User: What is the target?

Expert: It is a bacterial DUF6810 domain-containing protein, possibly just one domain of it.

User: The target sequence is: MRKIITLFVFTILLSSCASEPEFIPIEKITEADKNYTIEDFKEIKFKQATQYDTRDLPGAISAYYGFIKNDQGKPNDYEIRFYESHISAVENGKKYAENISGENGCIKKQCSFFLENLKHRQKISEPSNVAGGAGNGIPIPKYQAYVIYGNFILLCPGYNENEALKSCTIIVKSLS

The starting 64-residue minibinder is: NDIEFDNIEDMILFARYLIEQYRYYLESRGEDEKDYKRDNFESEEDMRDALREILDLLDFGDDD

Co-folded model of the target and the binder:
């Protein structure tokens, strides 16, 4: 009995050690010790392209679209939504972030919570070379993940949730 | 709208990124002939106007 348990535990530990290091994202919903503004993001080199009106974002004070250069010098574009408090961001903003983000995010007016067009919340996937070398891209949610941190919601780009959460995590950790 | 870039290099970088996204959009619709043709800019103000134009082109209407 003890030898069997020891071997099983050792086998599990070896399997864990043989796995490549996993990226550990921040929690999707996290309180913060202060409220943030767009100026905090500009300090980490967010370049504002548009400020949206918030008629389609109940409870939001402001909403911004723009980009931050990644470590390869390429633009990653983001949407940032500010609320009066963390509670407001969660209670009012969570469902609007979920509606248009991730693999099953809405890309059509008929399923959108937004009264107006989805604006820059969609992208066209790159043309596929796998199935025929000249396939056309399809509309997909630009933002594959979001986080709620303190009083803001950050929508993050990527081709999948894991990549997008990594992008979110890098940005939030840059805000001190 | 409220474009707040502090240098021309960042505006050029972002414009190239957005033009690429617009080309993917045109290809997805079979409308390659409508490609964005403006590739030179005489001033920072011209670049801001181009970015506003590109941003409006990428406001994908989902009315299908």
């Amino acid at each position: 009995m003890r030898k069997i348990i020891t071997l099983f535990v050792f086998t599990i530990l070896l399997s864990s050690c043989a796995s490549e290091p996993e990226f550990i994202p921040i929690e999707k919903i996290t309180e913060a010790d202060k409220n943030y503004t767009i100026e905090d993001f500009k300090e980490i080199k967010f370049k504002q392209a548009t400020q949206y009106d918030t008629r389609d974002l109940p409870g939001a004070i402001s909403a911004y679209y723009g980009f931050i250069k990644n470590d390869q010098g390429k633009p990653n574009d983001y949407e940032i939504r500010f609320y009066e408090s963390h509670i407001s961001a969660v209670e009012n903003g969570k469902k609007y972030a979920e509606n248009i983000s991730g693999e099953n995010g809405c890309i059509k007016k008929q399923c959108s919570f937004f009264l107006e067009n989805l604006k820059h919340r969609q992208k066209i996937s790159e043309p596929s070379n796998v199935a025929g070398g000249a396939g056309n891209g399809i509309p997909i949610p630009k933002y594959q993940a979001y986080v709620i941190y303190g009083n803001f919601i950050l929508l993050c780009p990527g081709y999948n949730e894991n990549e997008a959460l990594k992008s979110c995590t890098i940005i939030v950790k840059s805000l001190s | 709208n409220d474009i707040e870039f502090d240098n021309i290099e960042d505006m050029i970088l972002f414009a190239r990124y957005l033009i690429e996204q617009y080309r993917y959009y045109l290809e997805s619709r079979g409308e390659d002939e409508k490609d964005y043709k403006r590739d030179n800019f005489e001033s920072e103000e011209d670049m801001r106007d181009a970015l506003r134009e590109i941003l409006d082109l990428l406001d994908f209407g989902d009315d299908d």

Where does it sit?

Expert: On a lysine-rich surface spanning the target's strands around A49, F67 and I124 and a helix containing K119. All structures and outcomes here come from computed comparisons of interfaces, not from measurement.

User: Binder F14, in helix 1, rests against target A49, Y65 and F67, and loop residue F60 against target K123 and I124. Would an F14M/F60N variant lose grip in the model?

Expert: Yes, its predicted grip loosens sharply, and no reliable placement emerges. Both aromatic rings cover nonpolar surface, so either loss could matter.

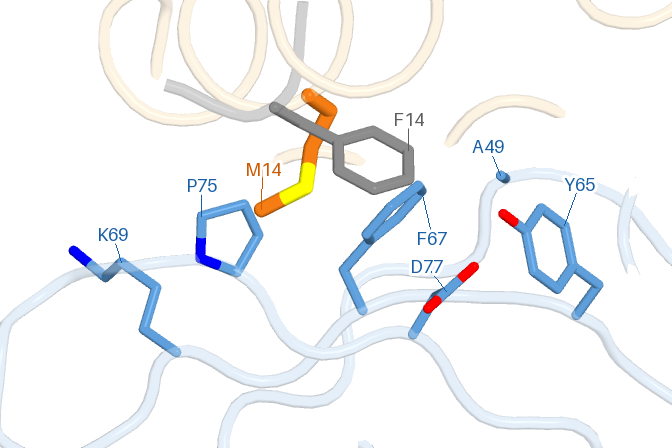
F14M near target A49, Y65 and F67, with the old side chain gray, the new one orange and target residues blue. Dashes in these pictures mark polar contacts in a single prediction; only those that persist from model to model count as bonds in the text.

User: In helix 1, D10 forms salt bridges with target K47 and K69, while L13 touches target K69 and P75. With D10N and L13K, would predicted binding get stronger?

Expert: No, it is predicted to weaken greatly, leaving the pose uncertain. Removing an acid and adding a base beside target lysines probably works against attraction.

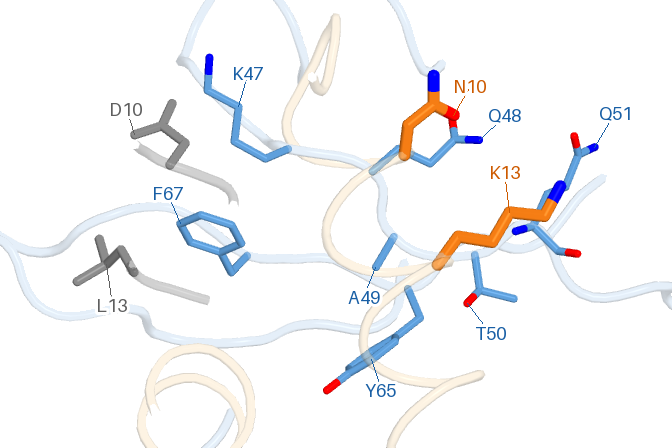
D10N and L13K overlaid on the earlier pose, with target K47, Q48 and F67.

User: Also in helix 1, Y25 touches target I124. Will Y25E, with L13G at the K69/P75 contact, let the modelled binder engage more strongly?

Expert: No, far less strongly, with no dependable predicted pose. Glycine removes leucine's packing and may destabilize the helix, though Y25E could contribute.

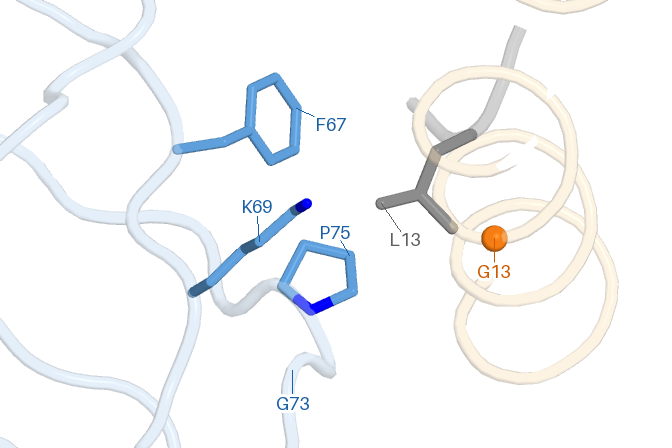
L13G near target F67, K69 and P75.

User: D59, in helix 2, hydrogen-bonds to target K119's backbone. What does D59E, with F60D at the K123/I124 contact, do to predicted affinity?

Expert: It reduces it. E59 only grazes target N117 and K119, and D60 grazes K119. Losing the hydrogen bond, the ring's packing or both may explain this.

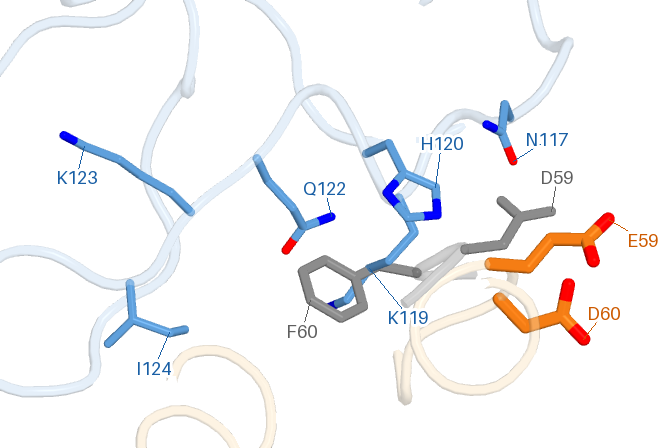
D59E and F60D near target N117, K119, K123 and I124.

User: Y22, in helix 1, has no consistent target contact. What happens to binding in the Y22H variant?

Expert: It is predicted to go up, making this the incumbent, or best design so far. H22 lightly brushes target K119, Q122 and K142, and the pose shifts. Binder D2 and I3 gain backbone hydrogen bonds with target A49, as does Q21 with target I124, although binder D6 loses its salt bridge. The smaller ring may help indirectly by allowing this seating.

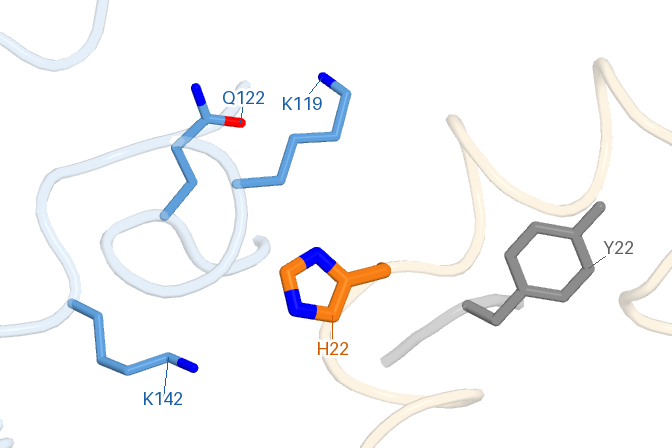
Y22H near target K119, Q122 and K142.

User: H22 makes those light contacts, and D59 now hydrogen-bonds to target N117. Would you expect H22E with D59T to loosen the hold?

Expert: Yes, the predicted hold loosens greatly. E22 meets target I124, while T59 only skims target N117, L118 and K119. The binder shifts again and loses its backbone bonds to A49, a plausible cost that neither mutation can be assigned alone.

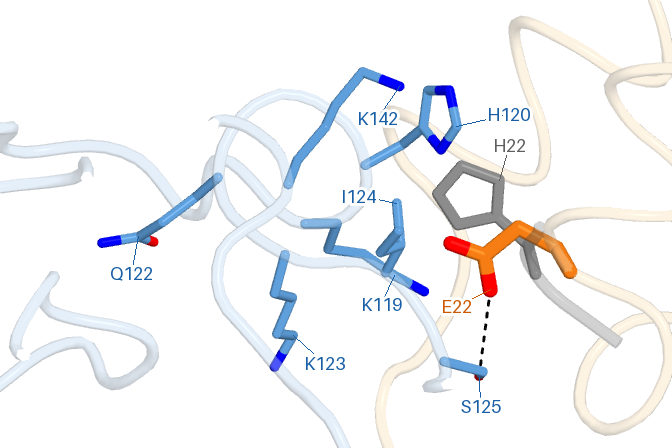
H22E near target K119, Q122, I124 and K142.

User: L18, in helix 1, grazes target Y65, and loop residue G61 grazes target K119. Would an L18M/G61A variant lose modelled grip?

Expert: Yes, its predicted grip loosens drastically, with no trustworthy placement. Such slight contacts do not explain this, but the binder's own packing or loop shape may suffer.

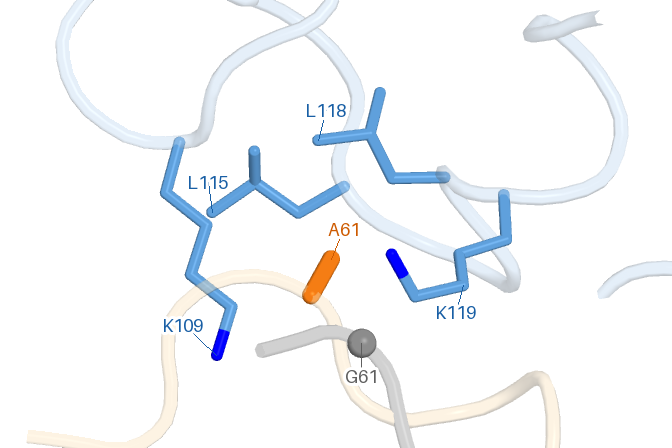
G61A overlaid on the earlier pose, near target L115, L118 and K119.

User: Y17, in helix 1, touches target P75 and D77 and hydrogen-bonds to D77. With Y17H, plus G61H beside target K119, would predicted binding get stronger?

Expert: Yes, it is predicted to strengthen, and both join Y22H in the incumbent. H17 preserves the tyrosine's contacts. H61 hydrogen-bonds to target L115's backbone and lies against target L118. That added anchor is a plausible reason, though neither mutation appears alone.

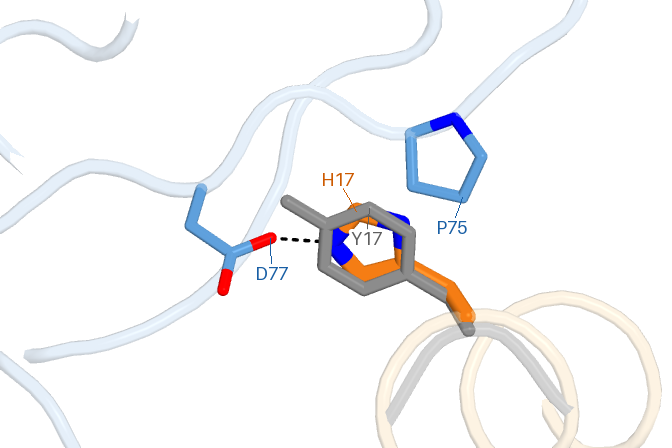
Y17H with target P75 and D77.

User: Y24, in helix 1, lightly touches target I124 and G137. Will Y24E give stronger computed engagement?

Expert: No, it is computed to be much weaker. E24 lies against I124, while binder F14 trades target A49 and Y65 for K47 and P75. A charge beside nonpolar isoleucine may unsettle the helix's seating.

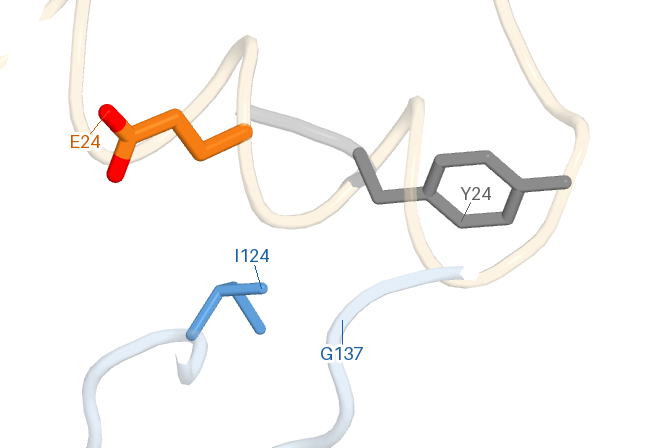
Y24E near target I124 and G137.

User: L55, in helix 2, skims target A49 and H120, and loop residue D62 forms a salt bridge with target K119. What do L55Y and D62E do to predicted affinity?

Expert: They reduce it greatly. Y55 presses against target K119 and H120, E62 loses the bridge, and the pose shifts, breaking binder E4's bridge to target K42. Extra bulk or the longer acid may spoil the fit.

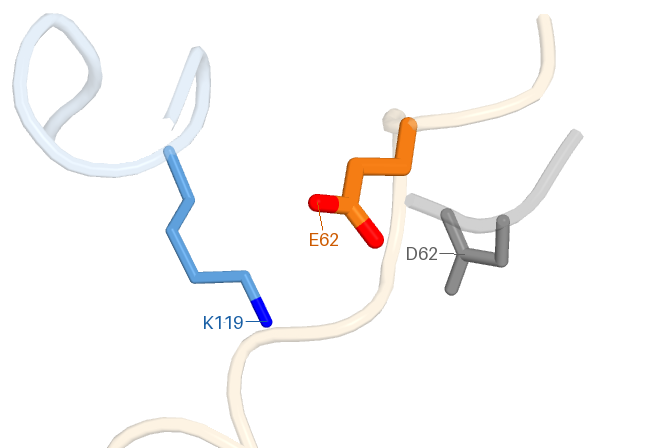
D62E near target K119.

User: E20, in helix 1, just reaches target I124. What happens to binding in the E20L variant?

Expert: It is predicted to fall steeply. L20 finds no lasting contact, and binder Q21 loses its contact with target K123 and its backbone bond to I124. The damage seems to pass through this neighbour.

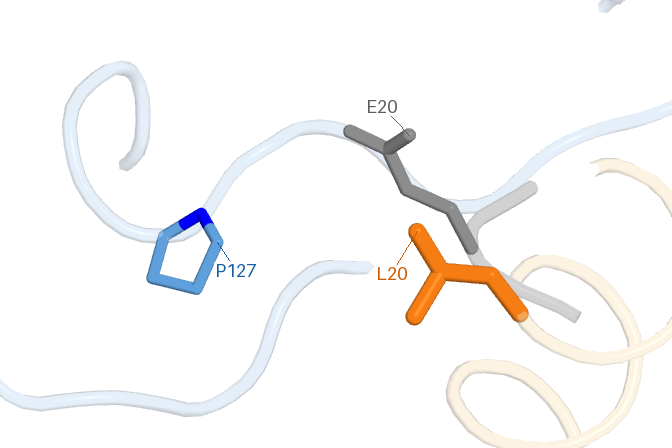
E20L near target P127.

User: In the incumbent, Y24 brushes target I124 and G137, and D59 bonds to target N117. Would you expect Y24E with D59K to loosen the hold?

Expert: Yes, the predicted hold loosens markedly. E24 again meets I124, K59 touches N117 without the hydrogen bond, and binder Q21 loses its backbone bond. Y24E alone is already costly, so the effect of D59K is unclear.

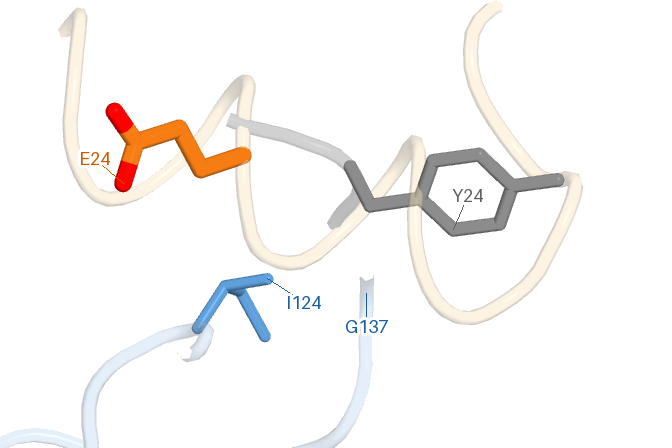
Y24E near target I124 and G137.

User: R23, in helix 1, grazes target I124, while loop residue E33 has no regular contact. Would an R23P/E33L variant lose modelled grip?

Expert: No, its predicted grip stays about the same, so the incumbent stands. P23 rests against I124, and L33 stays clear. Proline usually strains helices, but added packing might compensate.

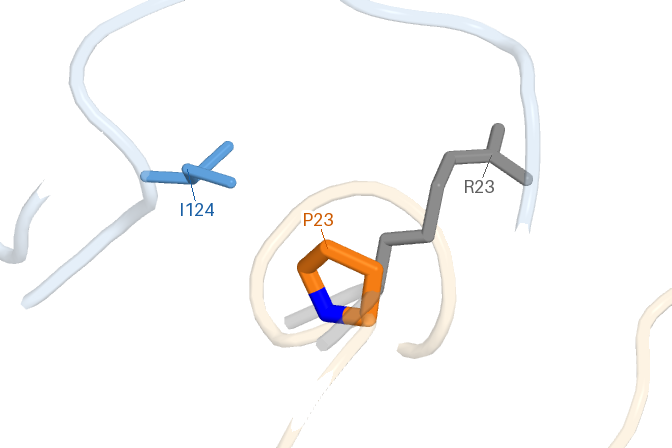
R23P near target I124.

User: In the N-terminal loop, I3 and E4 make backbone bonds with target A49 and Q48, respectively, and E4 forms a salt bridge with target K42. With I3V and E4M, would predicted binding get stronger?

Expert: No, it is predicted to weaken considerably. M4 keeps the Q48 contacts, but being uncharged cannot bridge to K42, and V3 loses the A49 bond. Both losses probably loosen this segment.

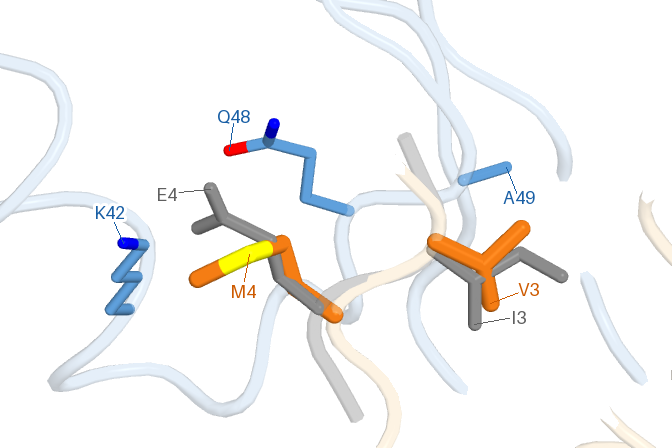
I3V and E4M near target K42, Q48 and A49.

User: D64, the binder's last residue, has no stable target contact. Will D64Q give stronger modelled engagement?

Expert: No, the model has it engaging less strongly. Q64 also stays clear, so contacts offer no explanation. Less negative charge may mean less long-range attraction to the target's lysines.

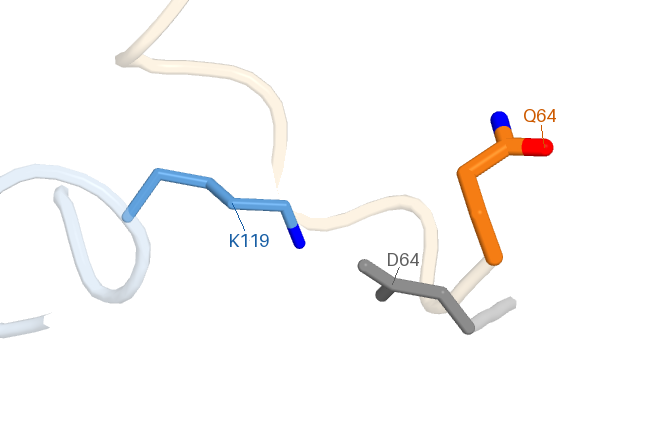
D64Q with target K119.

User: D10 bridges to target K47 and K69, and F14 covers target A49, Y65 and F67. What do D10Y and F14G do to predicted affinity?

Expert: They reduce it drastically, and the placement becomes unreliable. Helix 1 presumably cannot spare its charge pairing and aromatic packing together.

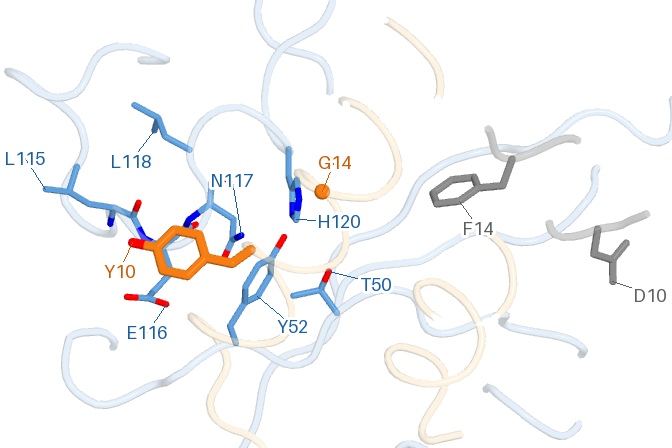
D10Y and F14G overlaid on the earlier pose, with target T50, Y52 and H120.

User: Loop residue F60 now only brushes target K119. What happens to binding in the F60W variant?

Expert: It is predicted to stay put, and the incumbent remains. W60 makes no persistent contact, so the larger ring probably has little to add in this pose.

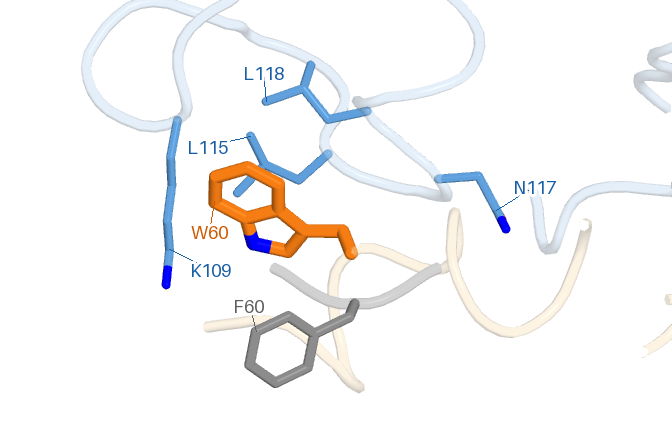
F60W near target L115, N117 and L118.

User: Which design is best overall?

Expert: The one carrying Y17H, Y22H and G61H, with a confidently modelled interface and far stronger predicted binding than the start.

Its sequence is: NDIEFDNIEDMILFARHLIEQHRYYLESRGEDEKDYKRDNFESEEDMRDALREILDLLDFHDDD

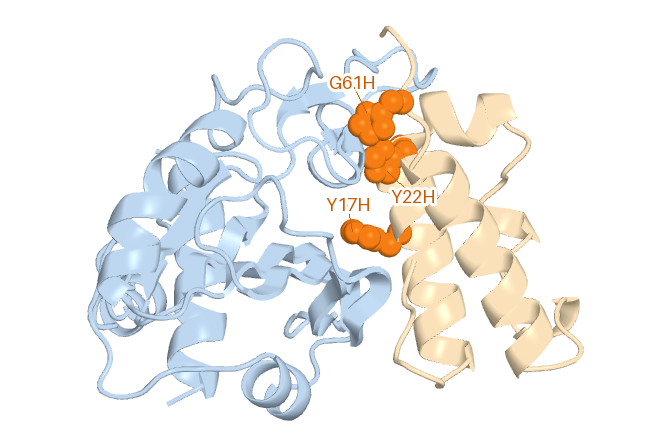
The final complex, with the target pale blue, the binder pale orange and mutated side chains as orange spheres.

User: What does this target want from a binder?

Expert: The predictions favor acids facing its lysines: binder E4 at K42, D10 at K47 and K69, D62 at K119 and D63 at K109. They favor nonpolar packing from binder F5, L13 and F14 around target F67 and P75, and backbone bonds from binder positions 2 to 4 and 21 to the target's strands.

Histidine suits binder position 22 and, as a pair, positions 17 and 61, which hydrogen-bond to target D77 and L115. Binder D59 adds a bond to target N117.

The predictions argue against Y24E, E20L and D64Q individually. Stripping interface acids or shrinking the nonpolar anchors also looks costly, though that evidence comes from paired mutations.